Client: What part of the target does this nanobody cover? The target is a CENP-V/GFA domain-containing protein from Pseudomonadota.

Target sequence: MSTTNEYRGRCLCGAVSLTVKADNHDVGACHCNMCQTWGGGPLLALESVKEVKIDGEGEVTVFQSSDWAERGFCRQCGTHLFYRLRDGNHYAVPVGLVDRGEPWNFTAQIFIDEKPAFYDFANQTKNMTGQEVFEAFTGKA

Starting nanobody: QVQLQESGGGLVQAGGSLRLSCAVSGIKFSFFDMYWYRQAPGKQRELVAIIKDDGGTKYADSAKGRFTISRDNTKNTVYLQMDNLKPEDTAVYYCNAQVFFFHYWGQGTQVTVSS

Predicted complex (target, then binder):
Amino acid sequence: MSTTNEYRGRCLCGAVSLTVKADNHDVGACHCNMCQTWGGGPLLALESVKEVKIDGEGEVTVFQSSDWAERGFCRQCGTHLFYRLRDGNHYAVPVGLVDRGEPWNFTAQIFIDEKPAFYDFANQTKNMTGQEVFEAFTGKA
Amino acid sequence: QVQLQESGGGLVQAGGSLRLSCAVSGIKFSFFDMYWYRQAPGKQRELVAIIKDDGGTKYADSAKGRFTISRDNTKNTVYLQMDNLKPEDTAVYYCNAQVFFFHYWGQGTQVTVSS
């Protein structure tokens, strides 16, 4: 059992590279309207990101997408690099950005109440509505 | 403000027992999987035990049969019962709460097992 794994990824043009540390191989999907707009589908991201190091930070455009979150992308090629909370080191890194061939486990779906009706994942996952995510993050019922 | 506060560490003789607690505030505890990790001096942090939000548990090989993780959602607290302690169990023990990409760490509690 590994406690920490290191993954590397590059944007399509190579101007930006990420080194990501995570404590497991779990992947989740976010179906919220912003993720759908941003990437044309659900955001499939690593769940346990503990650290992100960025090479080529000068090529990263960061857009504040809400009062609590930012989205980063390569200004040259548009590759989406991360979603992160502004309150700390909480990163969602697209799984497709990092090394492929890892034994990823698809374990969670959030904002399931905003998921378009035209698709479903067959995987058995822990599903949370947007309200349940909000309650988990804020401690409010 | 999310806070995870470990307690229950200390000095114990080999073969003895300790019960660690981690009190959690600032999150909806029942949604989170809870983890215990430990880190001995000069070593990498290692996973000890997991308890999922549904109560399912998993243990590292070094902990199986000796340690028991449990949770009380009414008290927002996770526990690690450590029995038959060995000097190799000496470490700082950390609790960690995780759901999706949300994860939070406690500050740790020292466990020292004397021979």

Consultant: The modelled site spans several strands, nearby loops and a helix near the C-terminus. Structures and binding effects here are all computed, with nothing measured. Numbering runs sequentially along each chain, without antibody conventions. Every change is to the nanobody, and each variant is compared with the baseline, the best design so far.

Client: What does Phe101Tyr do in CDR3?

Consultant: The starting design has no reliable placement, so Phe101 has no known partners. The predicted effect is negative. The variant cannot be placed either, leaving the cause unclear.

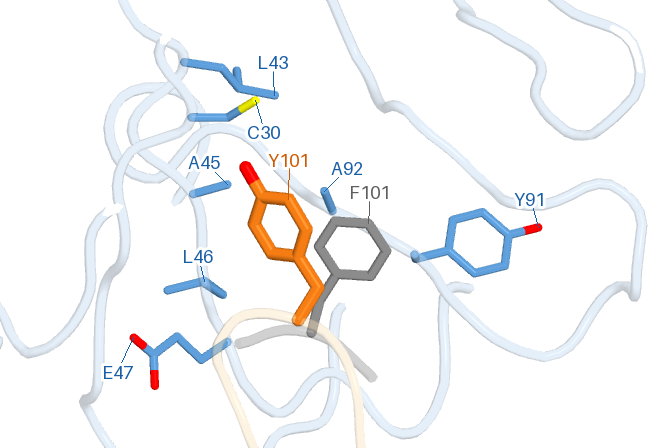
Phe101Tyr near target Glu47, Tyr91 and Ala92, with the old side chain gray, the new one orange and target residues blue. Only one of the repeated predictions is pictured each time, with dashes for its possible hydrogen bonds; the text counts only contacts that most of the models share.

Client: And Phe31Leu in CDR1?

Consultant: Phe31's partners are likewise unknown. This variant is a poorer predicted binder, and its uncertain position offers no explanation.

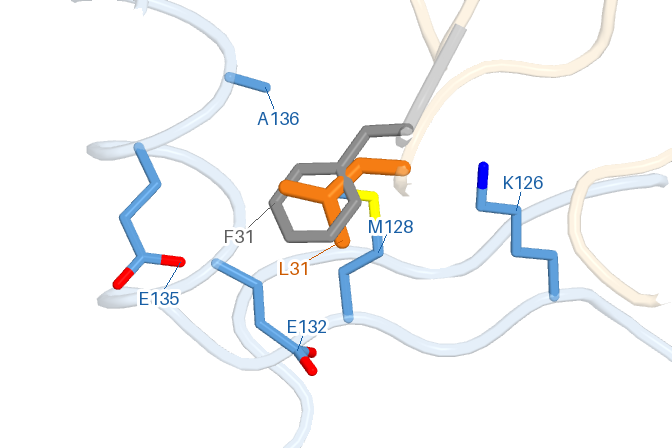
Phe31Leu with target Lys126, Met128 and Glu132.

Client: What about Phe32Asn in CDR1 with Gln98Pro in CDR3?

Consultant: Neither original residue has dependable contacts. The pair is predicted to impair binding. Placement remains unsettled, and neither change can be singled out.

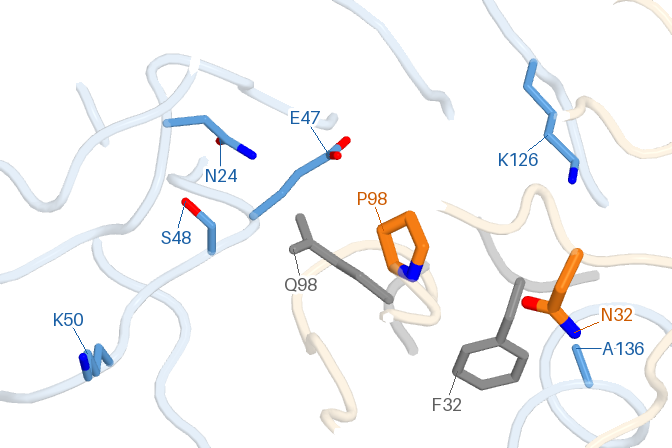
Phe32Asn and Gln98Pro with target Glu47, Ser48 and Ala136.

Client: How about Gly26Val in CDR1 with Val99Leu in CDR3?

Consultant: Again, the old contacts are unknown. The modelled interface improves, and this becomes the baseline. The nanobody now has a credible position, with Val26 grazing target Ala136 and Leu99 against target Met128 and Phe137. Leucine's longer reach may suit that hydrophobic patch, though the changes come together.

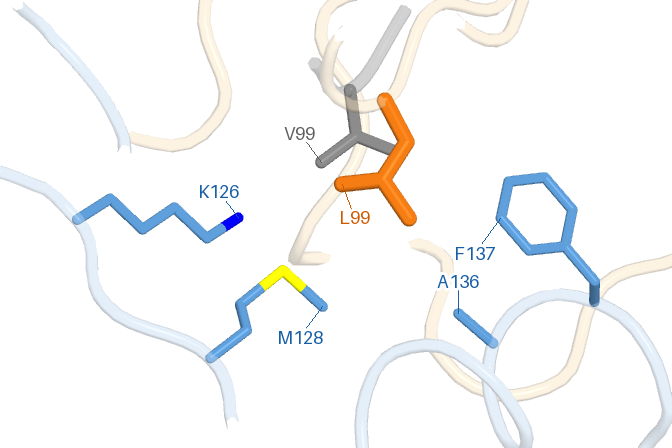
Val99Leu with target Met128 and Phe137.

Client: What if Phe31Leu is combined with His103Asn in CDR3?

Consultant: Phe31 touches target Met128 and Glu132, and its backbone hydrogen-bonds to target Lys126. His103 rests on target Lys50 and His90, with a backbone bond to the latter. Predicted binding is about the same, so the baseline stays. Leu31 keeps only Met128 and Asn103 only the backbone bond, suggesting the lost contacts matter little here.

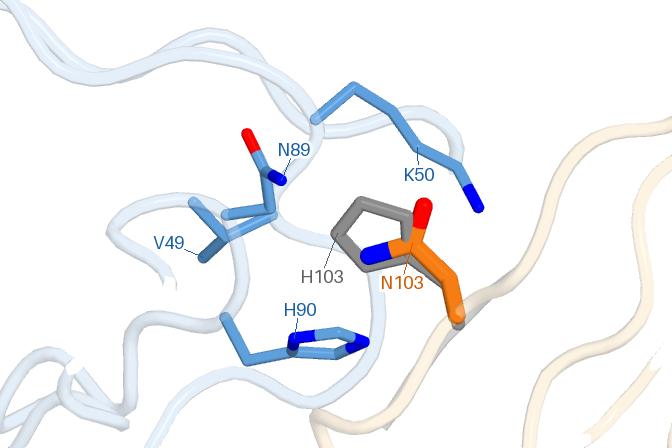
His103Asn with target Lys50 and His90.

Client: And Lys52Arg in CDR2?

Consultant: Lys52 forms a salt bridge with target Asp26. The modelled interaction is essentially unchanged. Arginine makes the same bridge, so either positive side chain seems to serve. Lysine stays.

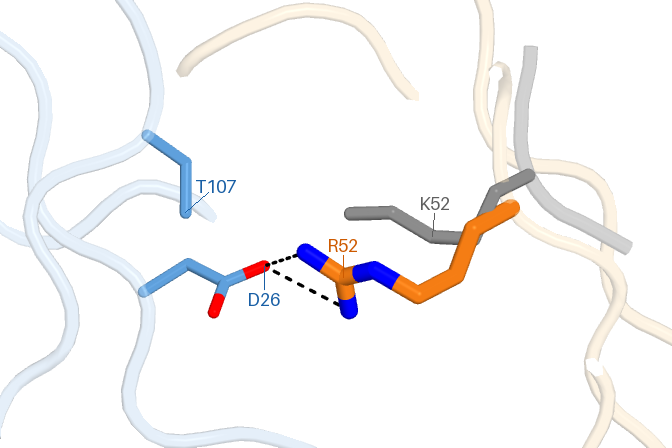
Lys52Arg with target Asp26.

Client: What happens with Lys28Asn in CDR1?

Consultant: Lys28 forms a salt bridge with target Glu135 and touches target Ala136. The predicted effect is neutral, and the baseline stands. Asn28 only brushes target Glu132 and Glu135, while binder Phe32 and Leu99 lose target Phe137. The contacts don't explain why this costs so little.

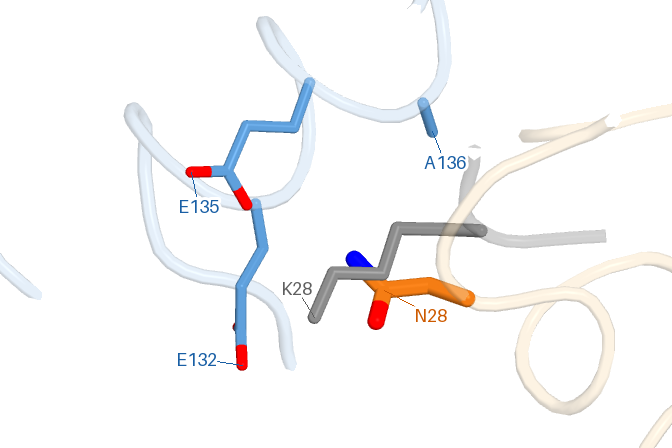
Lys28Asn with target Glu132, Glu135 and Ala136.

Client: What about Phe102Trp in CDR3?

Consultant: Phe102 lies against target Leu85 and Phe137. The modelled interaction gets stronger, and the change is kept. Trp102 gives up Leu85, retains Phe137 and adds target His90, Ile110 and Val133. Its larger ring probably fills more of this mostly hydrophobic space between strands and helix.

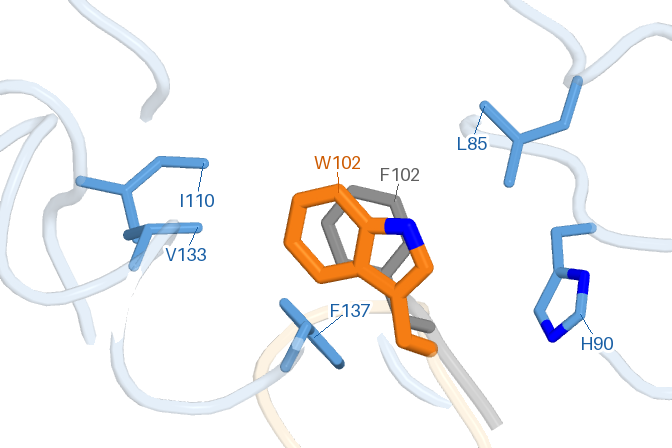
Phe102Trp with target Leu85, His90, Ile110, Val133 and Phe137.

Client: Suppose Lys28Asn comes with Gln98Arg?

Consultant: Lys28 still meets target Glu135 and Ala136. Gln98 hydrogen-bonds to the backbone of target Glu47 and touches target Ser48. The modelled interface deteriorates sharply, and the pair is dropped. The nanobody loses its reliable placement. Disturbing two polar contacts at once may be too much for this baseline, but that is an inference.

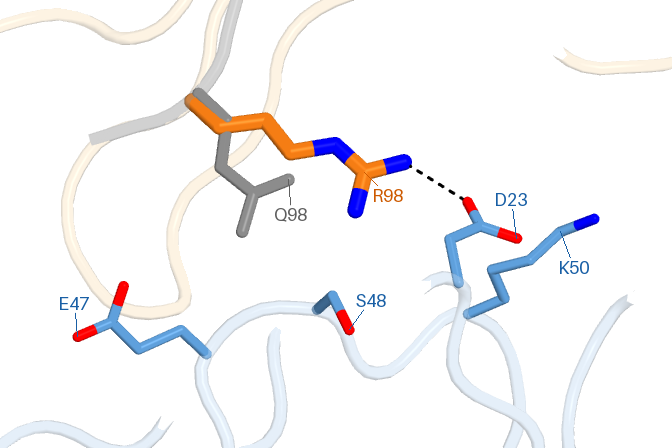
Gln98Arg with target Asp23, Glu47 and Ser48.

Client: And Val26Gly with Phe31Tyr?

Consultant: Val26 grazes target Ala136, while Phe31 touches target Met128 and Glu132. This is a better predicted binder and becomes the baseline. Tyr31 keeps both partners, adds target Ala136, and hydrogen-bonds to target Glu135 and, through its backbone, Lys126. Gly26 hardly meets the target, but binder Lys28 gains a backbone bond with Ala136. A ring with a hydroxyl plausibly suits this acidic helix, although glycine may also help the loop settle.

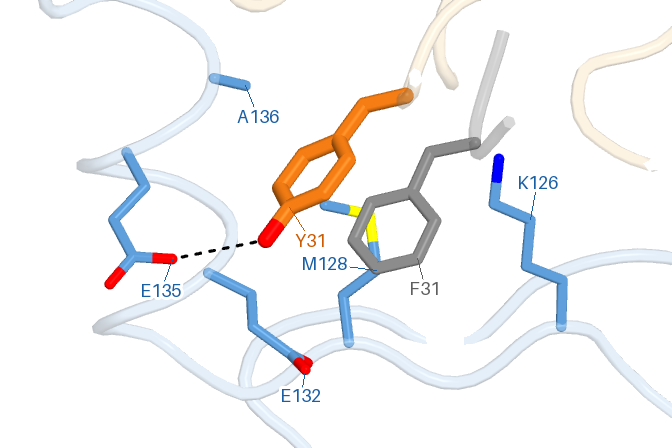
Phe31Tyr with target Lys126, Met128, Glu132, Glu135 and Ala136.

Client: What does Gly26Arg do?

Consultant: Gly26 just skims target Phe137 and Gly139. The modelled interface holds level, so glycine stays. Arginine skims the same residues, suggesting a peripheral position with little for a long side chain to grip.

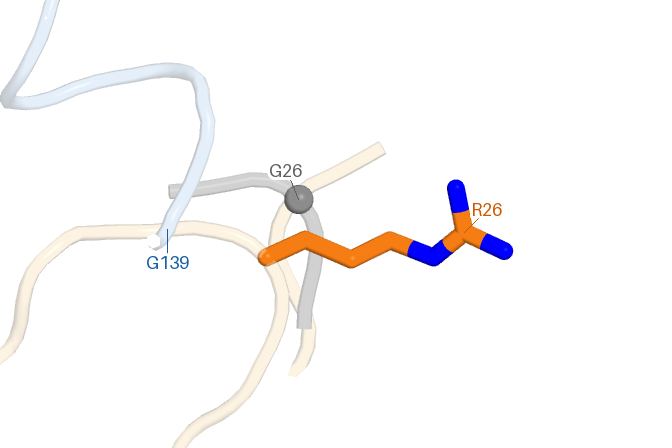
Gly26Arg with target Gly139.

Client: How does Lys28Asn alone fare on this baseline?

Consultant: Lys28 now touches target Glu135 and Ala136 without a salt bridge, and shares a backbone bond with Ala136. The predicted effect is positive, and the change is carried forward. Asn28 keeps that bond, touches target Gly139 and Lys140, and hydrogen-bonds to the Gly139 backbone. With no salt bridge left to lose, a short amide probably fits the helix end better, which could explain the difference from the earlier attempts.

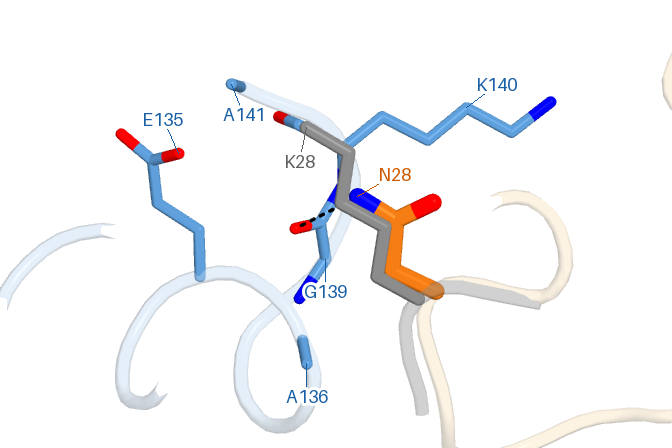
Lys28Asn with target Glu135, Ala136, Gly139 and Lys140.

Client: What about Phe32Trp?

Consultant: Phe32 sits against target Ala136 and Phe137. The change is predicted to improve binding and joins the baseline. Trp32 stays on Phe137 and hydrogen-bonds to the Ala136 backbone, likely using the ring NH that phenylalanine lacks. Binder Asn28 also gains a bond to the backbone of target Glu135.

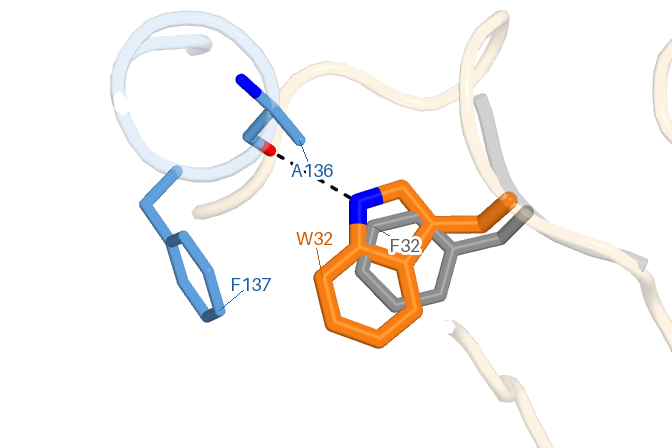
Phe32Trp with target Ala136 and Phe137.

Client: And Lys58Glu in CDR2?

Consultant: Lys58 has no lasting contact with the target. Reversing its charge leaves predicted binding much as it was, and lysine stays. Glu58 finds no partner either, so the position probably lies outside the interface.

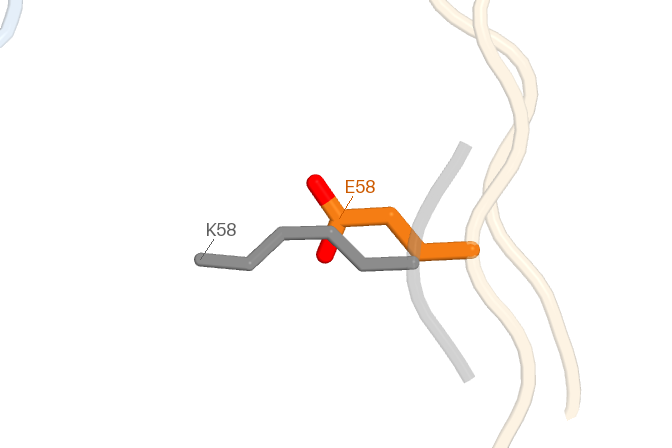
Lys58Glu, with no target residue near enough to draw.

Client: What about Asn28Ile with Leu99Val?

Consultant: Asn28 touches target Ala136, shares a backbone bond with it, and hydrogen-bonds to the backbone of target Glu135. Leu99 rests on target Met128. The modelled interaction gets weaker, so both are rejected. Ile28 keeps the Ala136 contacts and touches target Gly139, but loses the Glu135 bond. Val99 still reaches Met128. The missing amide may be responsible, though the shorter valine could contribute.

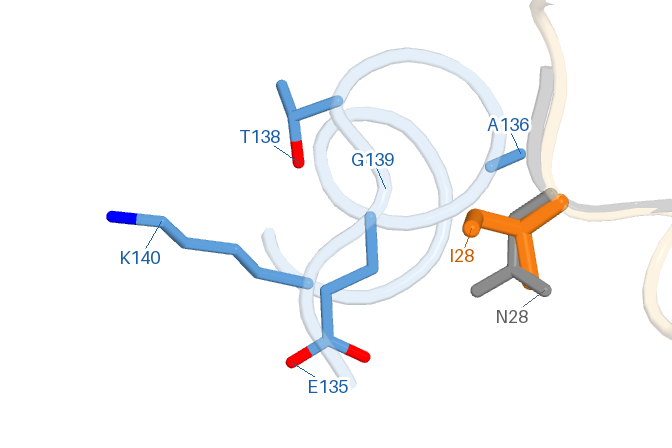
Asn28Ile with target Glu135, Ala136 and Gly139.

Client: And Ser30Arg in CDR1?

Consultant: Ser30 makes no consistent target contact. There is no appreciable predicted effect, and serine stays. Arg30 also goes unpaired, so merely being in a contacting loop seems insufficient.

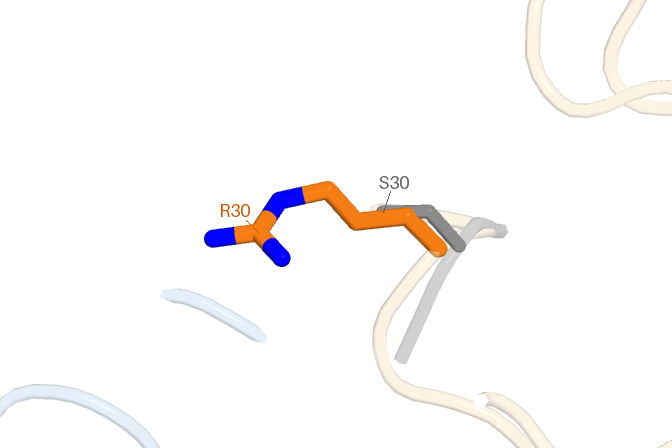
Ser30Arg, with no target residue near enough to draw.

Client: What happens with Gly56Ser in CDR2 and Gln98Arg?

Consultant: Gly56 has no stable partner, while Gln98 bonds to the backbone of target Glu47 and touches target Ser48. The modelled interface improves, and both are kept. Ser56 stays clear of the target, and Arg98 trades glutamine's contacts for a salt bridge with target Asp23. That bridge is the likelier cause, though neither change appears alone. Arg98 was also in the variant that lost its placement, so it may depend on the hold CDR1 has since gained.

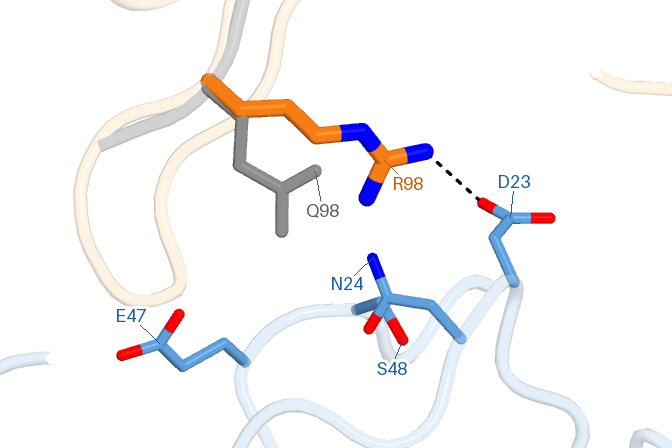
Gln98Arg with target Asp23, Glu47 and Ser48.

Client: Which design is best overall?

Consultant: That one, a far better predicted binder than the start, with a confidently modelled interface. It carries Lys28Asn, Phe31Tyr, Phe32Trp, Gly56Ser, Gln98Arg, Val99Leu and Phe102Trp.

Final nanobody: QVQLQESGGGLVQAGGSLRLSCAVSGINFSYWDMYWYRQAPGKQRELVAIIKDDGSTKYADSAKGRFTISRDNTKNTVYLQMDNLKPEDTAVYYCNARLFFWHYWGQGTQVTVSS

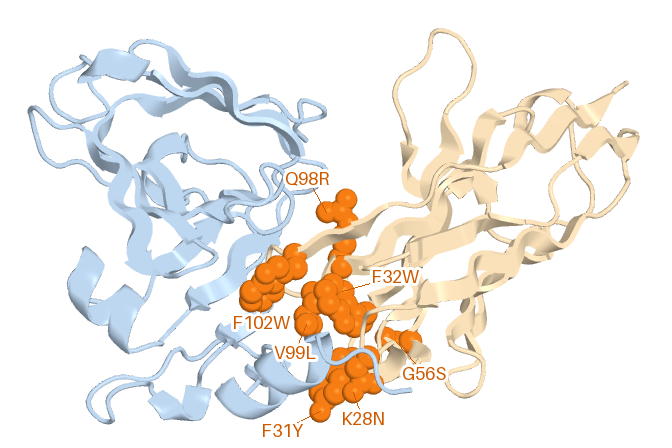
The final complex, with the target pale blue, the binder pale orange and side chains that differ from the start as orange spheres.

Client: So what does this target want from a binder?

Consultant: The predictions favor a hydrophobic, largely aromatic CDR3. Binder Leu99 meets target Met128, Phe100 covers target Cys30 and Ile110, Phe101 lies on target Tyr83, Leu85 and Tyr91, and Trp102 spans target His90, Ile110, Val133 and Phe137. Of these, only Trp102 has a predicted gain shown in isolation.

In CDR1, they favor side chains that both pack and hydrogen-bond along the target helix: a short amide at 28, tyrosine at 31 and tryptophan at 32. Complementary charges complete the modelled interface, with binder Arg98 on target Asp23, and binder Asp33 and Asp53 on target Lys126.

They argue against tyrosine at binder position 101, at least in the starting design, and against pairing isoleucine at 28 with valine at 99. New charges at binder positions 26, 30 and 58 bring no predicted gain. Above all, avoid judging a change apart from its surroundings, since asparagine at 28 pays off in the predictions only once its loop has shifted.